Reading a nanobody interface one edit at a time

The target is a bacterial rhodanese-related sulfurtransferase: MQLIEWMQEWVAKNCNGDWEHNQNFTITTIDNPGWSITVNLVDTDLEEKLFTTIDYDKSETDWYYCRVKNGRFEADGGVRNLVDMIHVFIKWAES

The starting binder is a 124-residue nanobody: QVQLQESGGGLVQTGGSLRLSCKASGRTSDILSMAWSRQAPGKQREFVASIYTTLGNTYYSGSVKGRFTVSRDNAKETVYLQMNDLKPEDSAVYYCAAKVISASETETGVAEYWGRGTQVTVSS

Folding the sequences together gives this model.
Amino acid sequence: MQLIEWMQEWVAKNCNGDWEHNQNFTITTIDNPGWSITVNLVDTDLEEKLFTTIDYDKSETDWYYCRVKNGRFEADGGVRNLVDMIHVFIKWAES
Amino acid sequence: QVQLQESGGGLVQTGGSLRLSCKASGRTSDILSMAWSRQAPGKQREFVASIYTTLGNTYYSGSVKGRFTVSRDNAKETVYLQMNDLKPEDSAVYYCAAKVISASETETGVAEYWGRGTQVTVSS
């Protein structure tokens, strides 16, 4: 399954008439430069799933920080780390 | 922790092919991705190809795209690099690496492990 298709199907399966009406899966650029991912986990199959915080910092262009806090998956990373952060989410979601 | 063992390097003629293997052992279920990098004498180590364990997505450097293929055998915990249409500039030590999601909160969350490398020499 391609990366984008996985994201689409995950979002689709969590649509319940209520969850999908907010900004519940966002990917944006940040001032570092880099990327930020936020996913609302409330009313999803991940809501109660434990996540071990990831703090990876190899260089200014190879870093990411992933955590679950306040019912959200939150990841920030370097300009070349978007794909890494999405795969972190996938691996966690499917574990 | 994860241990990585490369094999399959050697001497090959320009235009030839070679297949490298990297066998992973230890805590292999925590591997997020595996990658091949290479380093020629006097040069910096450079990315060659990677594969993610989640969906099997693969990524390639521009210099090898179309000639090299990375693949994974989950049952054997082995990643391969099929190298076709080899050129003298492909001569290098090839290293296998793995990014492993840490199970311990004291290890910052991702650890990177490297193999010892395998020499590839392409003669003209």
């Amino acid at each position: 399954m391609q990366l984008i298709e996985w994201m689409q199907e995950w979002v689709a399966k969590n649509c319940n008439g209520d969850w999908e009406h907010n900004q519940n899966f966002t990917i944006t650029t940040i001032d570092n430069p880099g990327w930020s991912i936020t996913v609302n986990l409330v009313d999803t199959d991940l809501e109660e799933k434990l996540f071990t915080t990831i703090d990876y910092d190899k260089s200014e262009t190879d870093w990411y920080y992933c955590r679950v806090k306040n019912g959200r998956f939150e990841a920030d990373g370097g300009v070349r780390n978007l794909v890494d952060m999405i795969h972190v989410f996938i691996k966690w979601a499917e574990s | 922790q994860v241990q990585l063992q490369e094999s399959g390097g050697g001497l090959v003629q320009t235009g030839g092919s070679l297949r490298l293997s990297c066998k992973a052992s230890g805590r292999t279920s925590d591997i997020l991705s595996m990658a091949w990098s290479r380093q020629a004498p006097g040069k910096q180590r450079e990315f060659v190809a990677s594969i993610y364990t989640t969906l099997g997505n693969t990524y390639y450097s521009g210099s090898v795209k179309g000639r090299f293929t990375v693949s994974r055998d989950n049952a054997k915990e082995t990643v391969y690099l099929q190298m076709n249409d080899l050129k003298p500039e492909d001569s290098a030590v090839y290293y296998c690496a793995a990014k492993v999601i840490s199970a311990s909160e004291t290890e910052t969350g991702v650890a990177e492990y490297w193999g010892r490398g395998t020499q590839v020499t392409v003669s003209s």

Residues are numbered sequentially along each chain, without an antibody numbering scheme. The site spans helices and strands. On the helical side, the binder's CDR1 and CDR2 loops meet target L3, W6 and residues from V83 to K91. CDR3 reaches the strand side, including target I54, Y56 and Y64. Every structure and outcome here comes from computation, and no affinity has been measured. Each trial edits the current lead, initially the starting binder, and is compared with it.

Trial 1 is D30E+I31D+T54H. Binder D30 grazes target K91, the I31 backbone hydrogen-bonds to that lysine, and T54 hydrogen-bonds to target H87 while packing against I90 and K91. The variant is predicted to bind worse. E30 and D31 only brush K91, and H54 turns to target E94. Losing two hydrogen bonds to the helix may outweigh the new one to E94, though the three edits cannot be separated.

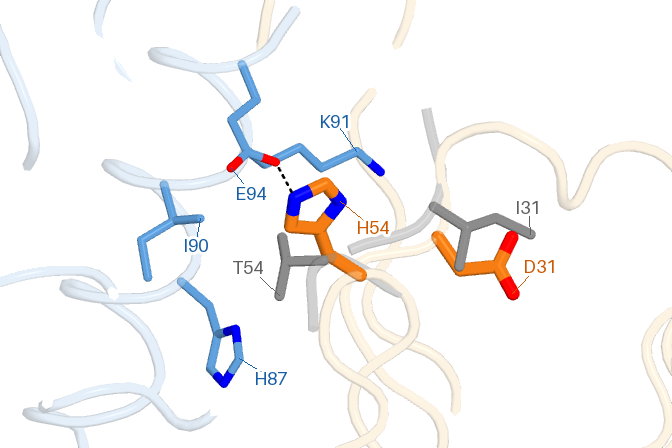
Binder T54H and I31D near target H87, I90, K91 and E94, with old side chains gray, new ones orange and target residues blue. These views use one predicted model apiece and draw its polar contacts as dashes; the description keeps to bonds found in a majority of the models.

Trial 2 is I31Y+Y59I+G109R. Binder I31 makes its backbone bond to target K91, Y59 rests on target V83, and G109 skims target residues 53 to 55. Predicted affinity decreases. Y31 and I59 keep their predecessors' contacts, while R109 finds no lasting partner. Elsewhere, binder T54 loses target H87 and K91, and binder I101 leaves target I54. These losses may matter, but other contacts form and no single edit can be blamed.

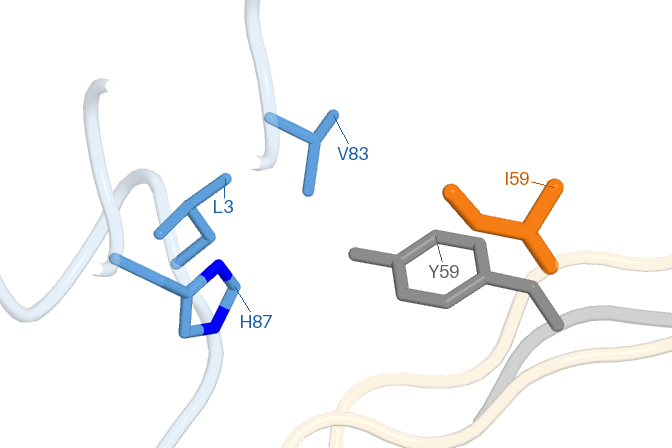
Binder Y59I beside target L3, V83 and H87.

Trial 3 is I31F alone, at the CDR1 position whose backbone bonds to target K91. It outperforms in silico and becomes the current lead. F31 makes the same bond and adds nothing, so the contacts do not explain the gain. The ring might help shape the loop.

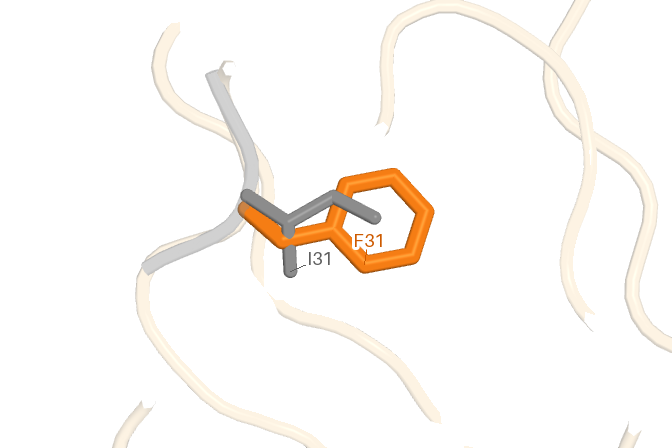
Binder I31F, with no target residue near enough to draw.

Trial 4 is A103E, at a CDR3 alanine with no regular target contact. The ranking is essentially unchanged, and the edit is not kept. E103 only grazes target T52, probably too lightly to count.

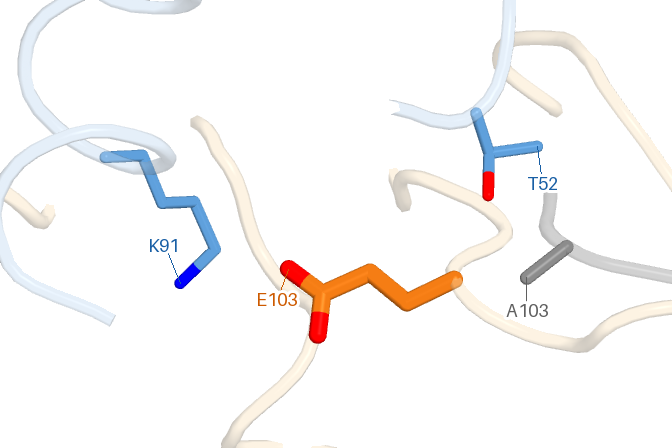
Binder A103E near target T52 and K91.

Trial 5 is N57D+K99H+A103E. Binder N57 hydrogen-bonds to the backbone of target M1 and packs on H87, K99 forms salt bridges with target D62 and D84, and A103 has no steady partner. The modelled interaction gets stronger, and all three edits enter the current lead. D57 now hydrogen-bonds to target H87, H99 barely reaches target Y56, and E103 lies against target T52. Binder L55 also gains packing on target M1 and H87. A closer fit around H87 is a plausible reason, although the credit cannot be divided. Notice that a design can give up two salt bridges and still rank better.

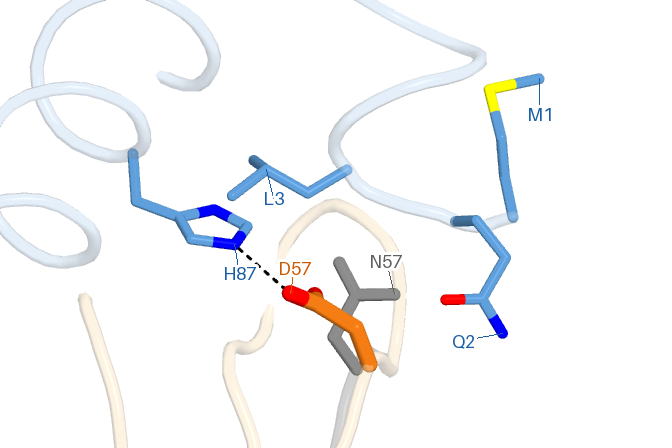
Binder N57D with target M1, Q2, L3 and H87.

Trial 6 is Y59M, replacing the tyrosine that rests on target V83. This design ranks worse. M59 holds no stable contact, and binder L55 slips off target M1. Methionine is hydrophobic but flexible, and it probably covers the valine less reliably than a rigid ring does.

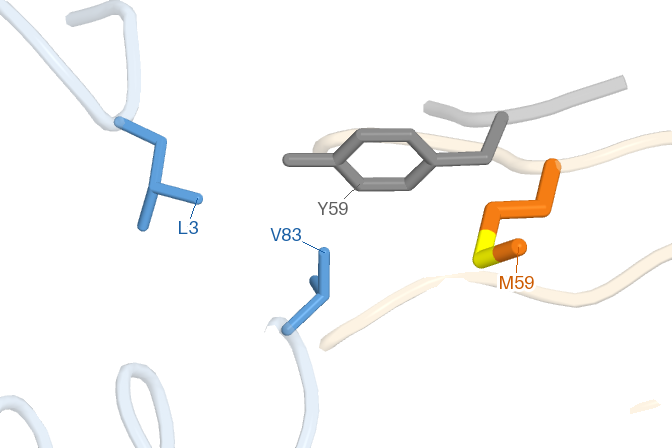
Binder Y59M next to target L3 and V83.

Trial 7 is D57V, at the aspartate that hydrogen-bonds to target H87. Predicted affinity decreases sharply. V57 still touches the histidine, but its side chain cannot hydrogen-bond, and binder L55 loses its own packing on H87. Both asparagine and aspartate made a hydrogen bond from position 57, which suggests that it needs a polar group.

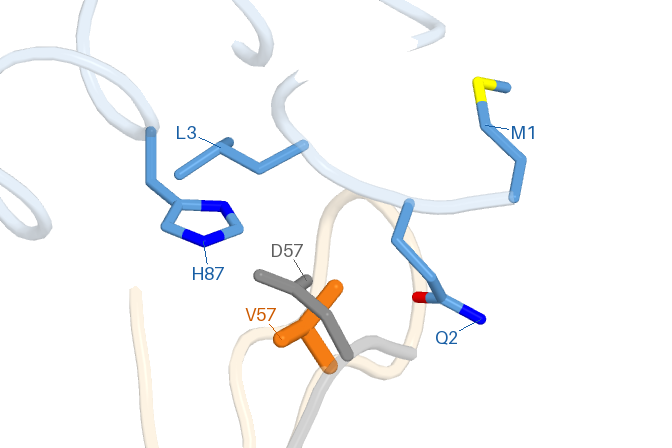
Binder D57V among target M1, Q2, L3 and H87.

Trial 8 is L32A+Y52T+V110W. Binder L32 packs on target H87 and V88, and V110 on target Y56 and Y64. Binder Y52 lies across target V83, D84 and H87 and hydrogen-bonds to D84. The variant is predicted to bind far worse. It yields no reliable pose, so its contacts cannot be read. Shrinking two side chains on the helix could leave gaps, and tryptophan could crowd the strands, but either explanation is conjecture.

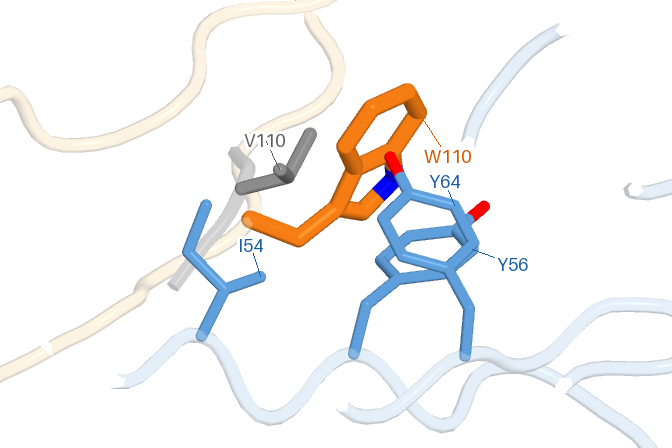
Binder V110W, overlaid on the current lead's pose, with target I54, Y56 and Y64.

Trial 9 is Y52R, changing only the tyrosine that covers target V83, D84 and H87. It underperforms badly in silico. Again the complex has no dependable pose. Arginine could in principle pair with D84, but it probably cannot replace a flat ring that packs against three residues while placing a hydroxyl for hydrogen bonding.

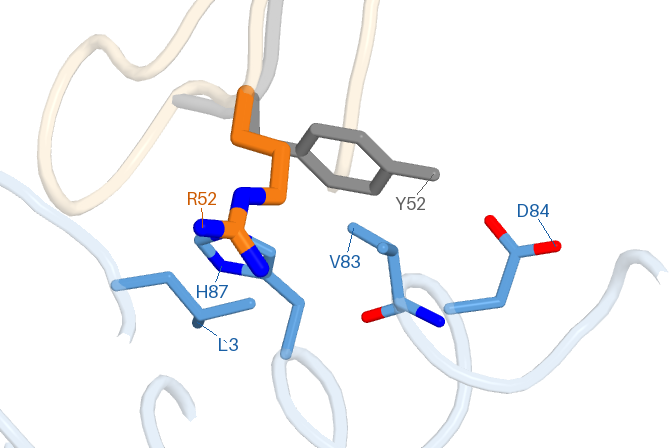
Binder Y52R, overlaid on the current lead's pose, with target L3, V83, D84 and H87.

Trial 10 is L55N. This CDR2 leucine packs against target M1, L3, W6, H87 and I90, and shares a backbone hydrogen bond with M1. The modelled interaction gets much weaker. N55 has only a hydrogen bond to the M1 backbone, and binder D57 loses its bond to H87. Asparagine is close to leucine in size, so the likely problem is a polar amide in a largely hydrophobic pocket.

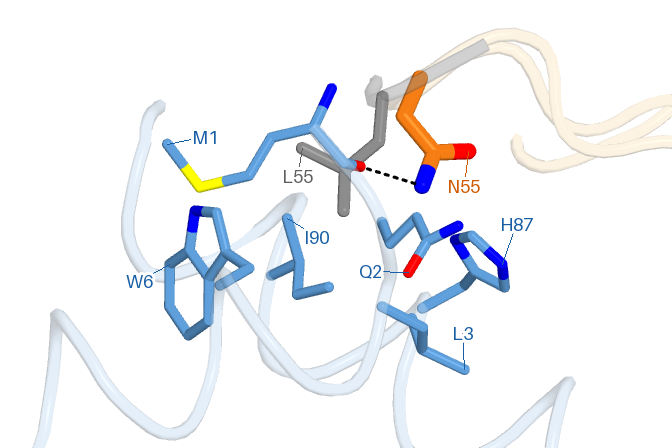
Binder L55N amid target M1, Q2, L3, W6, H87 and I90.

Trial 11 is L55D, at the same leucine between the target's N-terminal residues and H87 and I90. The design ranks far worse. The binder's new D55 hydrogen-bonds to target H87, while binder D57 stops doing so, and all the leucine's packing is gone. One hydrogen bond has in effect replaced another, and a charge is probably costly to desolvate among these nonpolar groups.

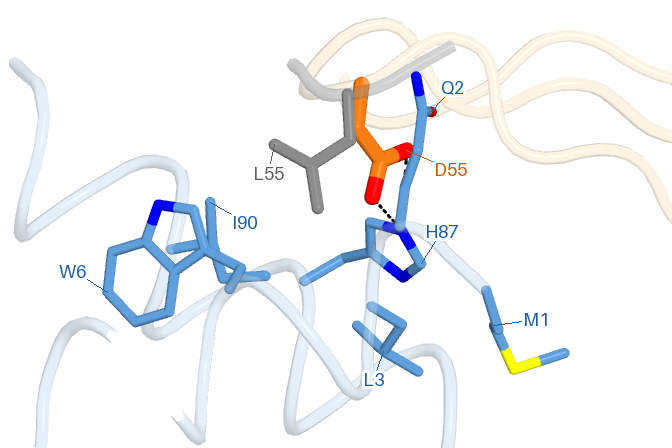
Binder L55D amid target M1, Q2, L3, W6, H87 and I90.

Trial 12 is E103N, where the glutamate leans on target T52. Predicted affinity stays about level, and the current lead stands. N103 makes only glancing contact with that threonine. Alanine, glutamate and asparagine behave much alike here, suggesting that the negative charge contributes little.

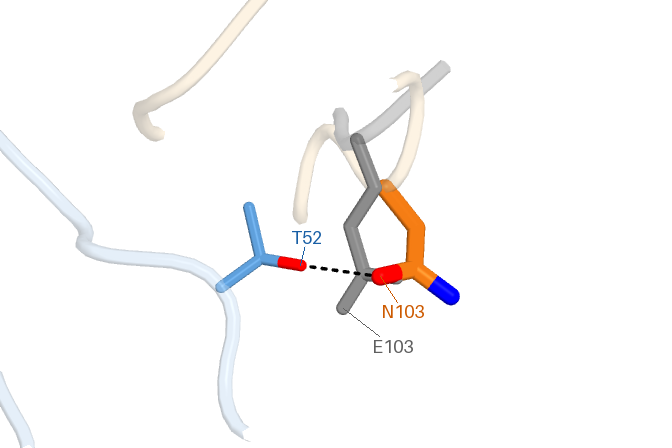
Binder E103N beside target T52.

Trial 13 is Y52G, removing the side chain that spans target V83, D84 and H87. The variant is predicted to bind much worse. G52 scarcely reaches H87, and the losses spread: binder F31 loses its bond to target K91, binder L32 leaves H87, and binder L55 leaves target L3. Taken with the arginine result, this suggests that the tyrosine both supplies contacts and seats the neighboring loops.

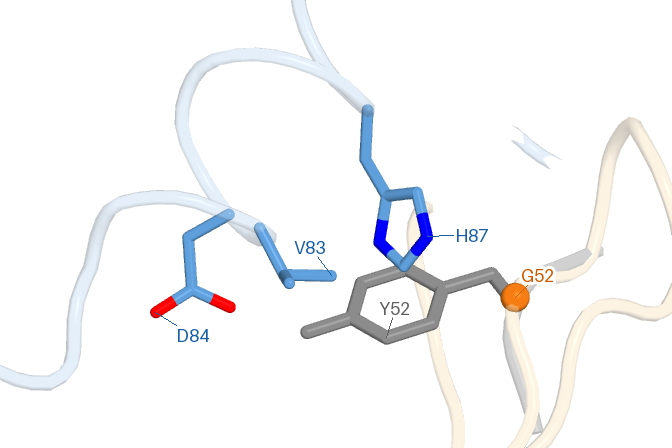
Binder Y52G facing target V83, D84 and H87.

Trial 14 is E103F, again at the glutamate resting on target T52. Predicted affinity increases, and this becomes the current lead. F103 packs against target F51, K91 and W92, and its backbone hydrogen-bonds to target T52. Binder E105 also gains a backbone bond to T52, while binder H99 and E112 settle against target Y64 and Y56, respectively. The ring appears to fill an aromatic patch that the smaller or polar residues left unused, which may steady the rest of CDR3.

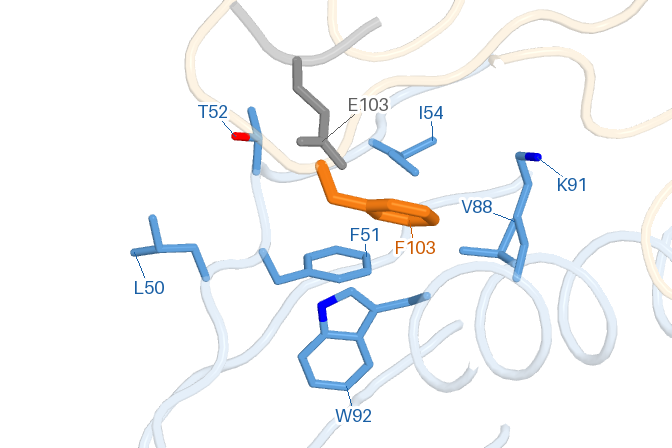
Binder E103F, with the earlier binder overlaid on the new pose, among target L50, F51, T52, I54, V88, K91 and W92.

Trial 15 is T53N, at a binder threonine that only skims target K91. The modelled interaction is about as strong as before, so the edit is left behind. N53 touches the lysine just as lightly, as expected for a position at the margin of the interface.

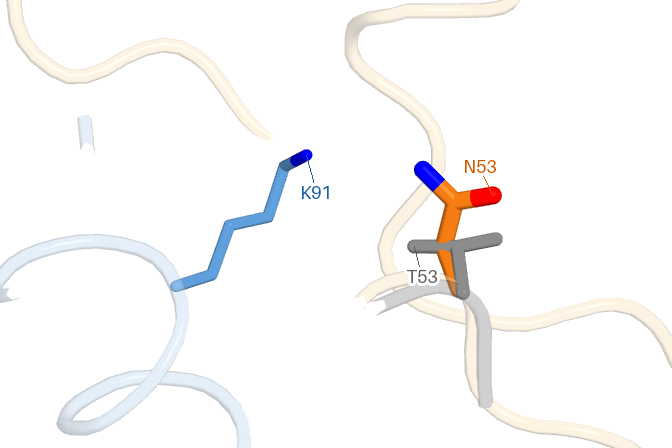
Binder T53N near target K91.

Trial 16 is F31L+L55Q+V110A. The backbone of binder F31 bonds to target K91, L55 packs on target M1, L3, W6, H87 and I90, and V110 lies along target I54, D55 and Y56. The combination ranks far worse. L31 keeps the backbone bond, but Q55 retains only M1 and W6, and A110 only Y56. A polar residue at binder position 55 is a likely contributor, given the asparagine and aspartate results, though the other edits may share the cost.

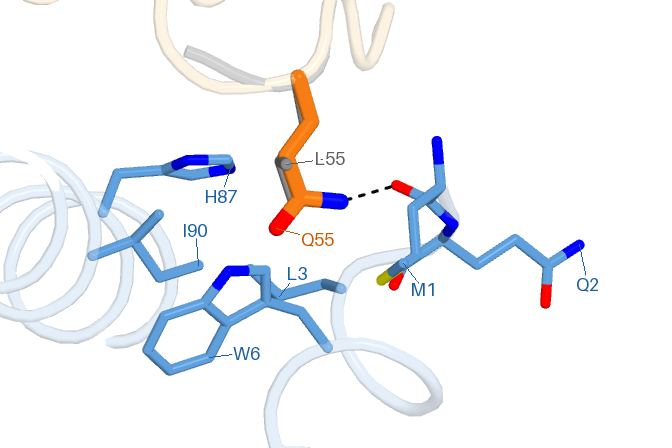
Binder L55Q amid target M1, Q2, L3, W6, H87 and I90.

The best design overall comes from trial 14 and carries I31F+N57D+K99H+A103F relative to the start. It is predicted to bind far better than the starting nanobody, and its interface is modelled with confidence.

Its sequence is: QVQLQESGGGLVQTGGSLRLSCKASGRTSDFLSMAWSRQAPGKQREFVASIYTTLGDTYYSGSVKGRFTVSRDNAKETVYLQMNDLKPEDSAVYYCAAHVISFSETETGVAEYWGRGTQVTVSS

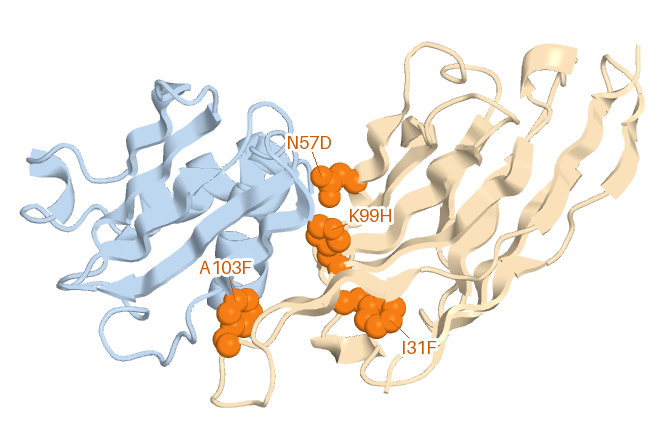
The final complex, with the target pale blue, the binder pale orange and side chains that differ from the start as orange spheres.

For this target, the predictions favor a CDR2 that fits closely around the helix bearing H87. Binder position 52 wants tyrosine, covering target V83 and H87 and hydrogen-bonding to D84. Position 55 wants a hydrophobic side chain such as leucine among target M1, L3, W6 and I90. Position 57 wants a polar partner for H87, such as aspartate, and position 59 does better with tyrosine than methionine over V83.

In CDR3, the predictions favor phenylalanine at binder position 103, against target F51, K91 and W92. Phenylalanine is also preferred to isoleucine at position 31, for reasons the contacts leave open. Binder L32 on the helix and V110 on the strands are sensible to keep, though neither was tested alone, while the starting salt bridges from position 99 appear dispensable. The changes to avoid are polar or charged residues at 55, loss of the ring at 52, and a nonpolar residue such as valine at 57.